# Side-chain changes in a minibinder against a UspA domain-containing protein

The starting design was an 86-residue minibinder directed at a UspA domain-containing protein from Actinomycetes. All structures were modeled, so every effect on binding is a prediction and none was measured.

Target sequence: MTVLTAIAEGREGDHALTAGIAEARLLGTDLVLVNLRLSALDRSGVPEDPRTTVVERSGPGDRDPVDAVLDEIEARPDVDRLVIGLRRRSPVGKALLGSVSQRLLLESPVPVVAVKPPA

Starting binder sequence: DILEKFDEEYLKKLPDFARDQLKQLAKEFKKQYDDPEDILIVLEIAAQKIAKLLKKEAKKKSKKKLKKIVKRVLKQIPDQFYIKNN

This is the structural model for those sequences.
């Protein structure tokens, strides 16, 4: 069993990382982090438990971010859950989904845990 | 209130049977989520899934069959998405 977490840019990616670690611990799984940022993930904040694999970008010309996540899920039959972050609600009163988050919610072949940032 | 704004933007574009089933799903989510924003997120995704499904299937299937398929898909939504606060 494996929890896979997509790490977007900015604070929504930070919250997804925290939630991914918590979800993997709750379920007793390994953790895969798919880094969608162009810079390497700072692993100093990632504990050794759960066992964690980080998938980095292949540079600015890498796959579309959604395809990068979906390809990794497809490659790993033991992925039970995708964890993603959401942005804070906009002033117009509805949840603000980025295009990556929206596409992942629509296209993921596994259940998605979507984590809202703190108010 | 928030469901009224959702109805105006998204649900009016769907057939009556799909709108009715999404409204029924919304009532179920009111039991599960305290924050109306969480309800809106899942309903927006559910509506988009149903719209995509209807685009693919409307020419192939009777209204009765479409109604059954939409109901089945919507019953699965609570198990496909989990909105959590950080």
């Amino acid at each position: 069993m494996t929890v896979l977490t997509a790490i977007a840019e900015g604070r929504e990616g930070d919250h997804a990382l925290t939630a991914g670690i918590a979800e993997a611990r709750l379920l007793g799984t390994d953790l895969v982090l798919v880094n969608l940022r162009l810079s390497a993930l700072d692993r100093s904040g990632v504990p050794e438990d759960p066992r964690t694999t980080v998938v980095e970008r292949s540079g600015p010309g890498d796959r579309d971010p959604v395809d990068a996540v979906l390809d990794e899920i497809e490659a790993r039959p033991d992925v039970d859950r995708l964890v993603i972050g959401l942005r804070r609600r906009s002033p117009v009163g509805k949840a603000l989904l980025g295009s990556v988050s929206q596409r992942l919610l629509l296209e993921s072949p596994v259940p998605v845990v979507a984590v809202k940032p703190p108010a | 209130d928030i469901l009224e704004k959702f109805d105006e933007e998204y649900l009016k574009k769907l057939p009556d049977f799909a709108r009715d089933q999404l409204k029924q799903l919304a009532k179920e989510f009111k039991k599960q989520y305290d924050d109306p924003e969480d309800i809106l997120i899942v309903l927006e995704i559910a509506a988009q899934k149903i719209a995509k499904l209807l685009k693919k299937e409307a020419k192939k299937k009777s209204k009765k069959k479409l109604k059954k398929i939409v109901k089945r898909v919507l019953k699965q939504i609570p198990d496909q998405f989990y909105i959590k606060n950080n």

The binder's C-terminal segment, Q80 to N86, formed backbone hydrogen bonds along the target strand from V112 to K116. Its fourth helix set I45 against target L97, L105 and L106, while Q48 and K49 hydrogen-bonded to target Q102 and the backbone of target L106, respectively. Binder D35, E37 and D38 formed salt bridges with target K116. Each variant was made from the current lead, initially this design, and compared with it.

1. The I69E/K84I variant's predicted affinity was about the same as that of the current lead. On the binder's strand, I84 gave up the lysine's salt bridge to target E23, kept the backbone bonds and packed against target V115 as well as V113, possibly an even trade. Position 69 made no steady contact in either form.

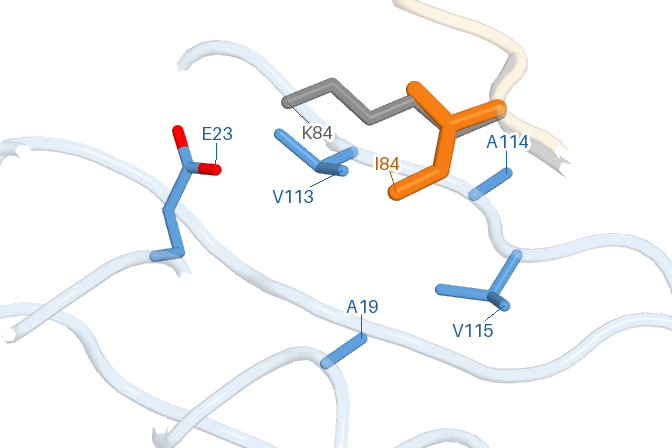
K84I near target A19, E23, V113 and V115, with the old side chain in gray, the new one in orange and target residues in blue. Here and below, any dashes link polar atoms that lie close in one sampled model; the description keeps to bonds found in a majority of the models.

2. Carrying I45M and Q48F, the modeled complex appeared about as stable as the current lead's. M45 still reached target L97 and L105 but not L106. F48 lay against target Q102 and L106, so added nonpolar contact may have offset the hydrogen bonds lost from binder positions 48 and 49.

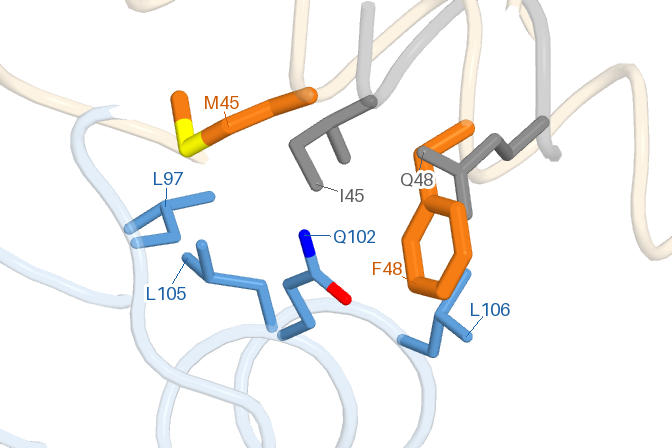
I45M and Q48F with target L97, Q102, L105 and L106.

3. L40M and K49P yielded a looser binder in the model. Position 40 only grazed the target before and after. P49 touched target L106 without the lysine's hydrogen bond, and binder I45 and Q48 lost their packing there. Proline lacks a backbone NH and may have distorted the fourth helix.

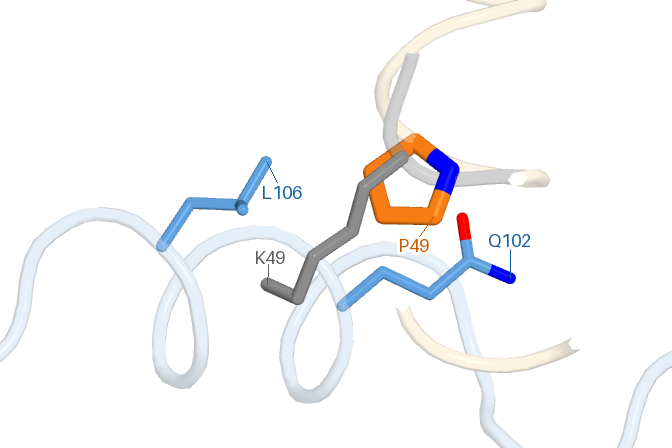
K49P beside target Q102 and L106, with the old binder laid onto the new pose.

4. For the E9Y/Y82K variant, predicted binding deteriorated sharply. Y82 had packed on target V113 and bonded to the backbone of V112 and A114, whereas K82 held no steady contact and the binder shifted. Y9 lost only a marginal contact with target K94, so disrupted strand pairing seemed the likelier cause.

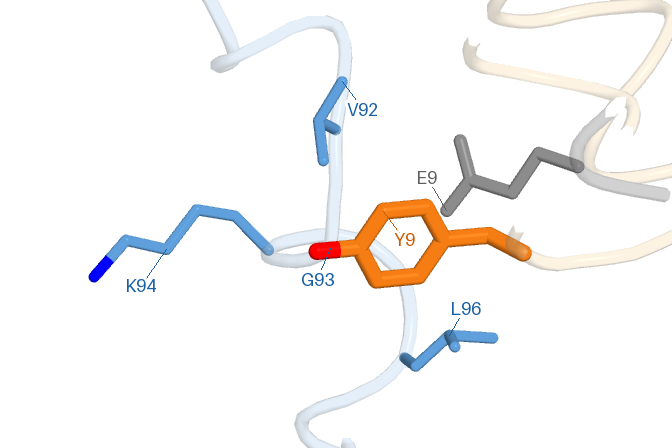
E9Y with target V92, G93, K94 and L96.

5. The I83H/N85L variant's computed affinity was far lower, and it could not be placed reliably on the target. I83 had rested against target K116, while N85 had only brushed V115 and K116. Polar histidine may have been a poor substitute for isoleucine, which favors strands, but the two changes were not separated.

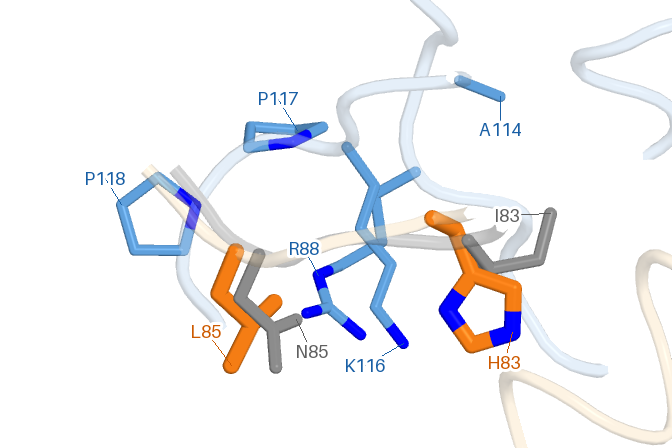
I83H and N85L with target R88, A114, K116, P117 and P118.

6. With E44M and D79I, the complex was predicted to be about as stable as before. M44, in the fourth helix, exchanged a faint contact with target K94 for packing on L96, to no evident benefit. Position 79 remained at the fringe of target P111.

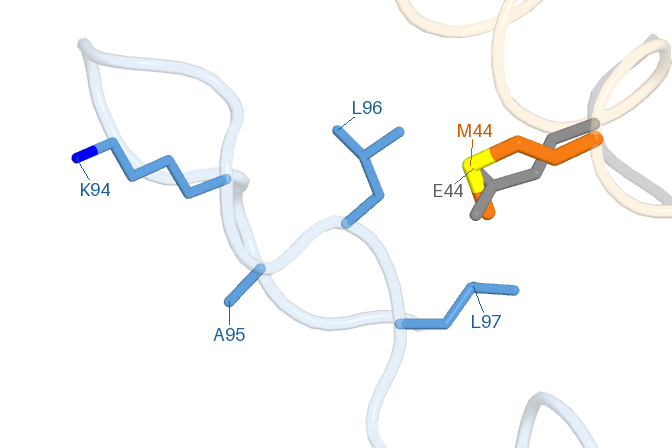
E44M near target K94, A95, L96 and L97.

7. F6L and I77A produced a binder predicted to be tighter, and this variant became the current lead. Neither original residue, in the first and fifth helices, had touched the target steadily. The backbone of L6 now hydrogen-bonded to target K94, A77 made no steady contact, and binder F81 lost its packing on target L105. These contacts did not clearly explain the gain.

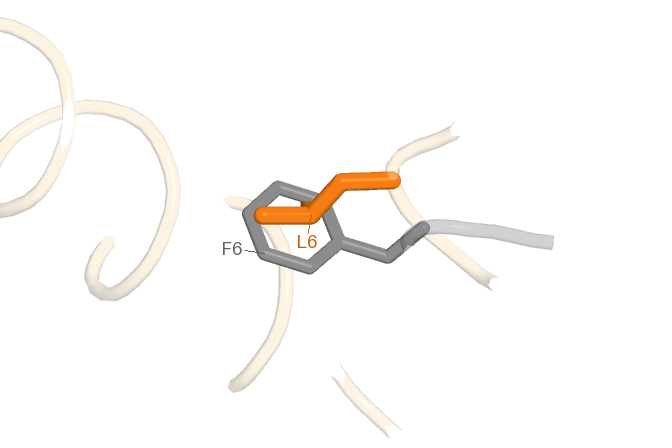
F6L, with no target residue close enough to be drawn.

8. For the K49M/I83W variant, predicted binding fell steeply, and no dependable pose emerged. Methionine could not supply the side-chain hydrogen bond from K49 to target L106, and tryptophan may have been too bulky for the place of I83 beside target K116. Either change could have contributed.

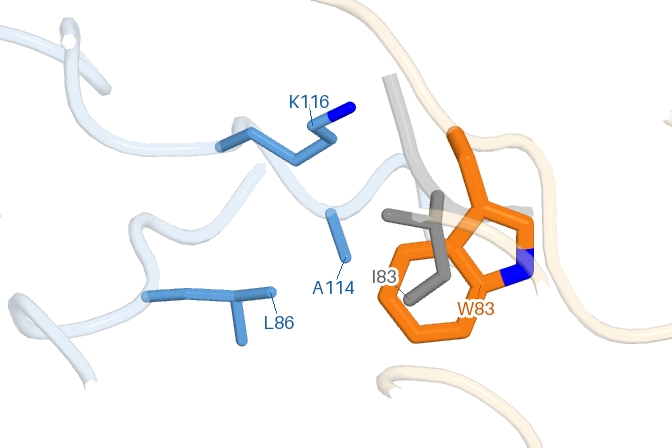
I83W with target L86, A114 and K116.

9. The E8A/N85K variant seemingly matched the current lead in predicted affinity. A8, in a loop, lost the glutamate's slight contact with target K94, and K85 skimmed target V115 and K116 as the asparagine had.

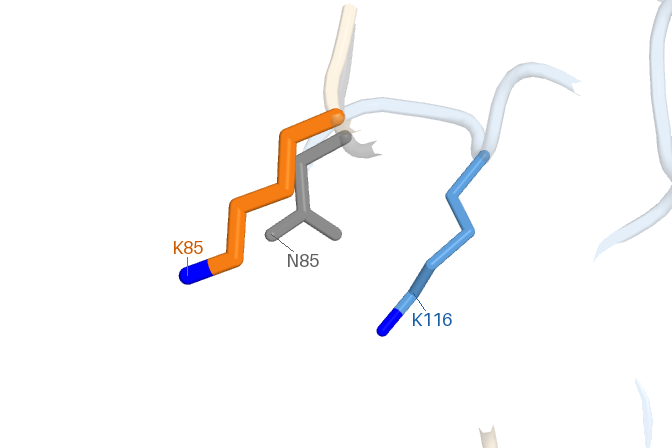
N85K beside target K116.

10. Carrying D38P and K49R, the modeled complex appeared far less stable and had no reliable pose. D38 had formed a salt bridge with target K116, and K49 had bonded to target L106. Arginine can still donate hydrogen bonds, so proline in the fourth helix was the more likely, though unproven, cause.

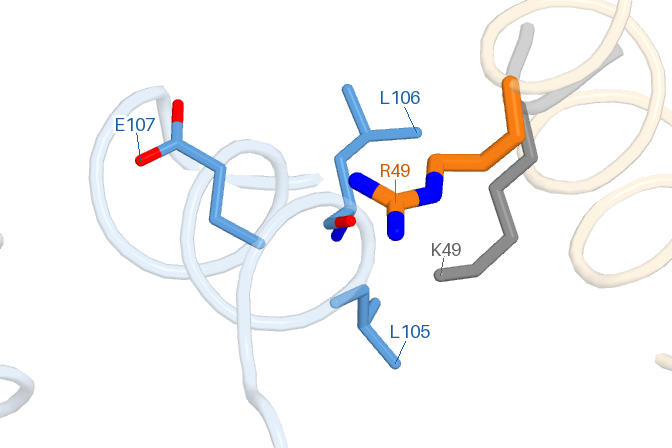
K49R near target L105, L106 and E107, with the variant laid onto the earlier design's pose.

11. K49L and D79V yielded a binder predicted to be roughly equivalent to the current lead. L49 replaced the hydrogen bond to target L106 with packing across Q102, L105 and L106, while V79 stayed marginal. The binder shifted, gaining contact with target P91 and losing the salt bridge from D35 to target K116.

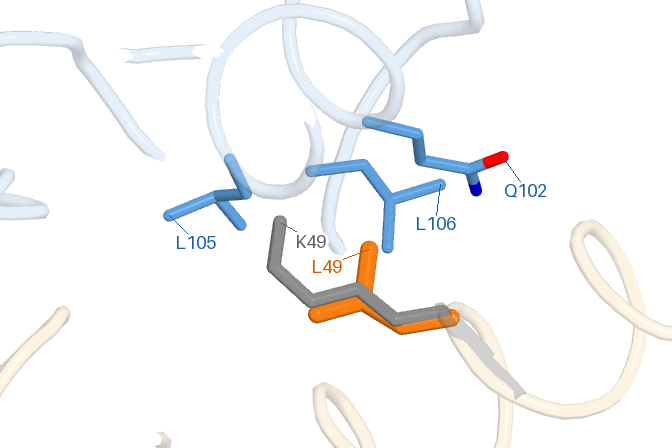
K49L with target Q102, L105 and L106, the old binder laid onto the new pose.

12. For the Q48L/F81I variant, binding probably persisted unchanged in the model. L48 packed on target Q102 and L106, and I81 settled against target L105, which the phenylalanine had only grazed. This packing may have compensated for the hydrogen bonds lost at binder positions 48 and 49.

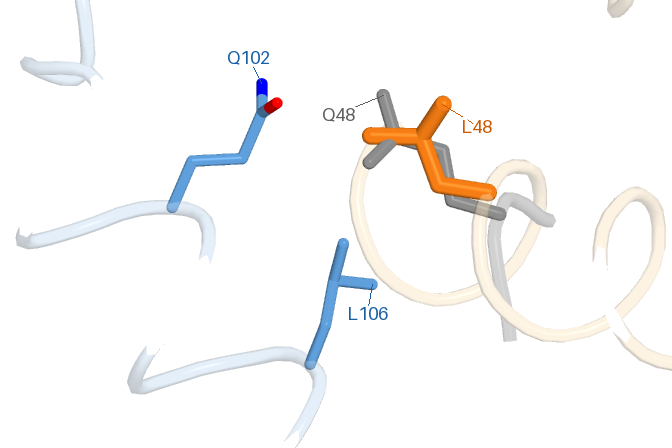
Q48L beside target Q102 and L106.

13. The D38S/K84I variant's predicted affinity was higher, and it became the current lead, retaining F6L and I77A. S38 gave up the salt bridge to target K116, but binder E37 formed one, and binder I41 gained packing on target L96. I84 again traded the bridge to target E23 for contact with V115, a nonpolar partner suited to isoleucine. Because K84I had been neutral alongside I69E, the gain could not be assigned to it alone.

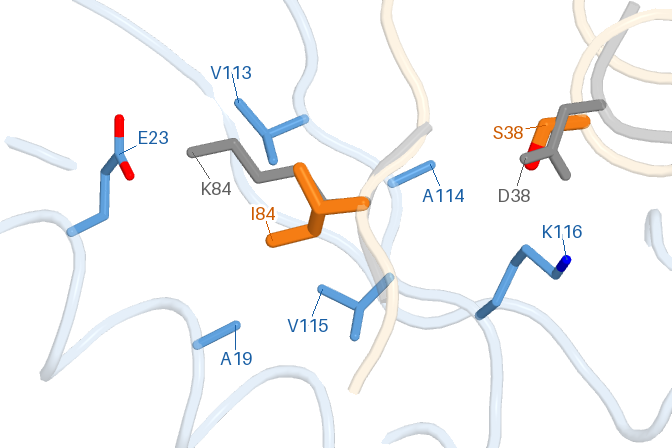
K84I and D38S with target A19, E23, V113, V115 and K116.

14. With E8F and N86A, the computed complex appeared about as stable as the current lead's. F8 lost a salt bridge that E8 now made with target K94. The terminal A86 lost a hydrogen bond to target H15 but kept its packing on H15 and P118 and its backbone bond to K116. Neither polar contact seemed essential.

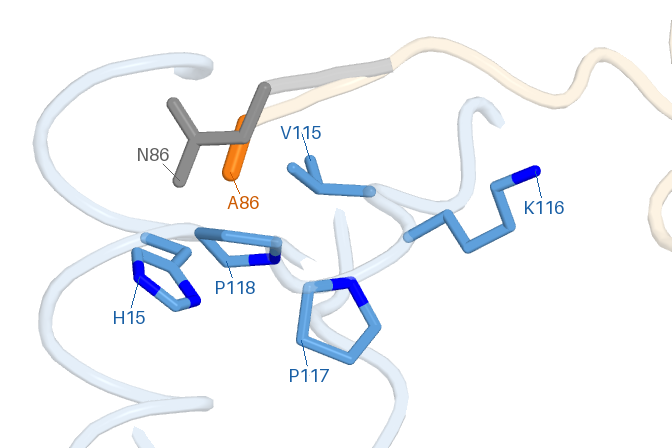
N86A with target H15, V115, K116, P117 and P118.

15. I41V and N85T gave a binder predicted to be looser. V41, in the fourth helix, kept target L96 and added L97, and T85 remained peripheral. However, binder I83 lost contact with target K116, and binder N86 with target H15, suggesting that the end of the strand sat less well.

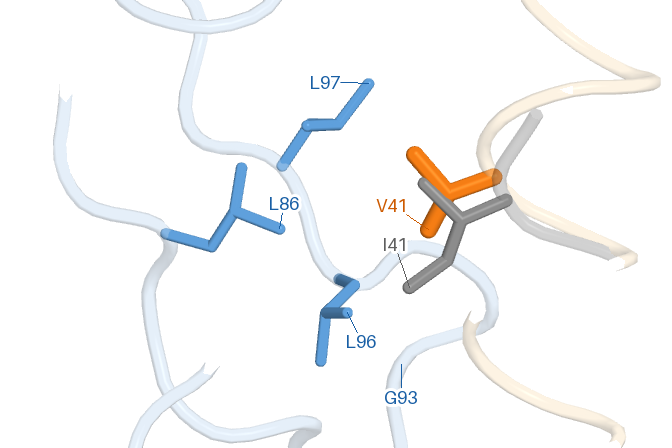
I41V near target L86, G93, L96 and L97.

16. For the E8K/I45K variant, modeled binding deteriorated. K8 lost the salt bridge to target K94, which it might instead repel. K45 kept target L105 but lost L97, and binder Q48 lost its contacts with target Q102 and L106. Since methionine had been tolerated at 45, a charge among the target's leucines was a plausible cause.

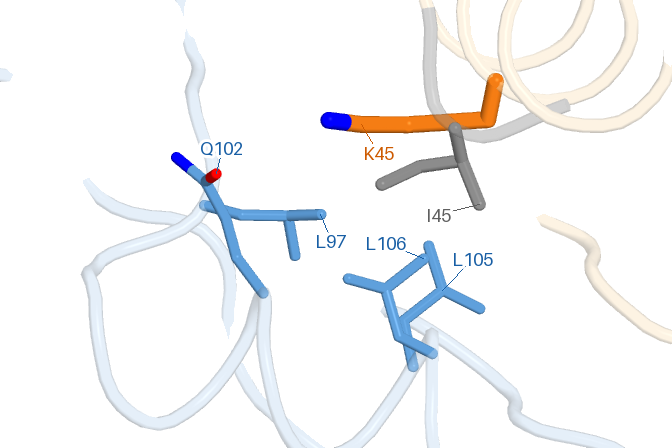
I45K with target L97, Q102, L105 and L106.

17. The D79T/N85G variant's predicted affinity was lower. Both positions stayed marginal, near target P111 and K116 respectively, yet binder N86 again lost target H15, and binder Q48 lost target L106. Threonine had accompanied a similar loss at H15, so position 85 may have influenced how the terminus sat.

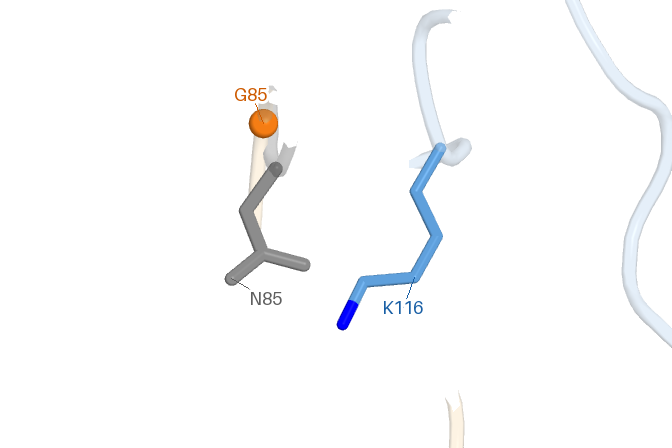
N85G beside target K116.

18. Carrying Q48D and K49Y, the modeled complex appeared much less stable. D48 lost the glutamine's contacts with target Q102 and L106, while Y49 touched L106 without a hydrogen bond. Phenylalanine and leucine had been tolerated at 48, suggesting that a short, charged side chain suited this largely nonpolar patch poorly, although Y49 may have shared responsibility.

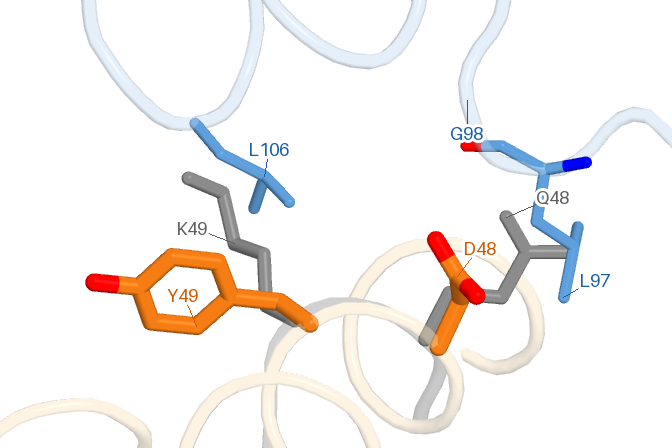
Q48D and K49Y with target L97, G98 and L106, the old binder laid onto the new pose.

The best design overall was variant 13, carrying F6L, D38S, I77A and K84I. It was predicted to bind far better than the starting design, with a confidently modeled interface.

Final binder sequence: DILEKLDEEYLKKLPDFARDQLKQLAKEFKKQYDDPESILIVLEIAAQKIAKLLKKEAKKKSKKKLKKIVKRVLKQAPDQFYIINN

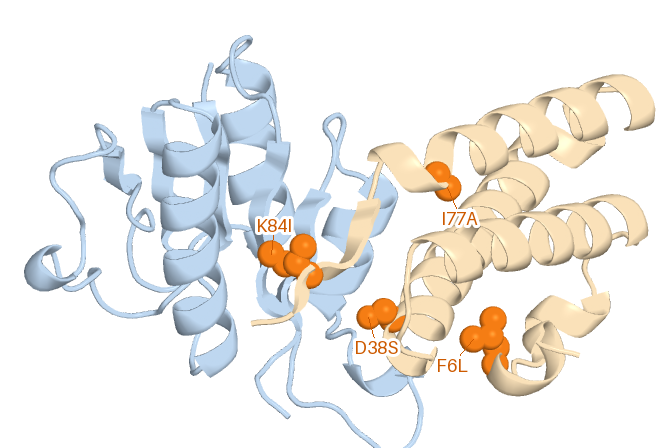
The final complex, with the target in pale blue, the binder in pale orange and side chains that differ from the start as orange spheres.

The predictions favored a binder that paired its backbone, through positions 80, 82, 84 and 86, with the target strand from V112 to K116. The preferred side chains there were tyrosine at 82 and isoleucine at 83 and 84, with asparagine or lysine tolerated at 85. In the fourth helix, they favored nonpolar residues at 41 and 45 against target L96, L97 and L105, glutamine or a sizable nonpolar residue at 48, and lysine or leucine at 49 against target L106. Acidic residues at 35 and 37 complemented target K116, while serine sufficed at 38. Because changes came in pairs, the cautions remained inferences: the models disfavored proline in the fourth helix, lysine at 45 or 82, aspartate at 48, histidine or tryptophan at 83, and glycine or threonine at 85.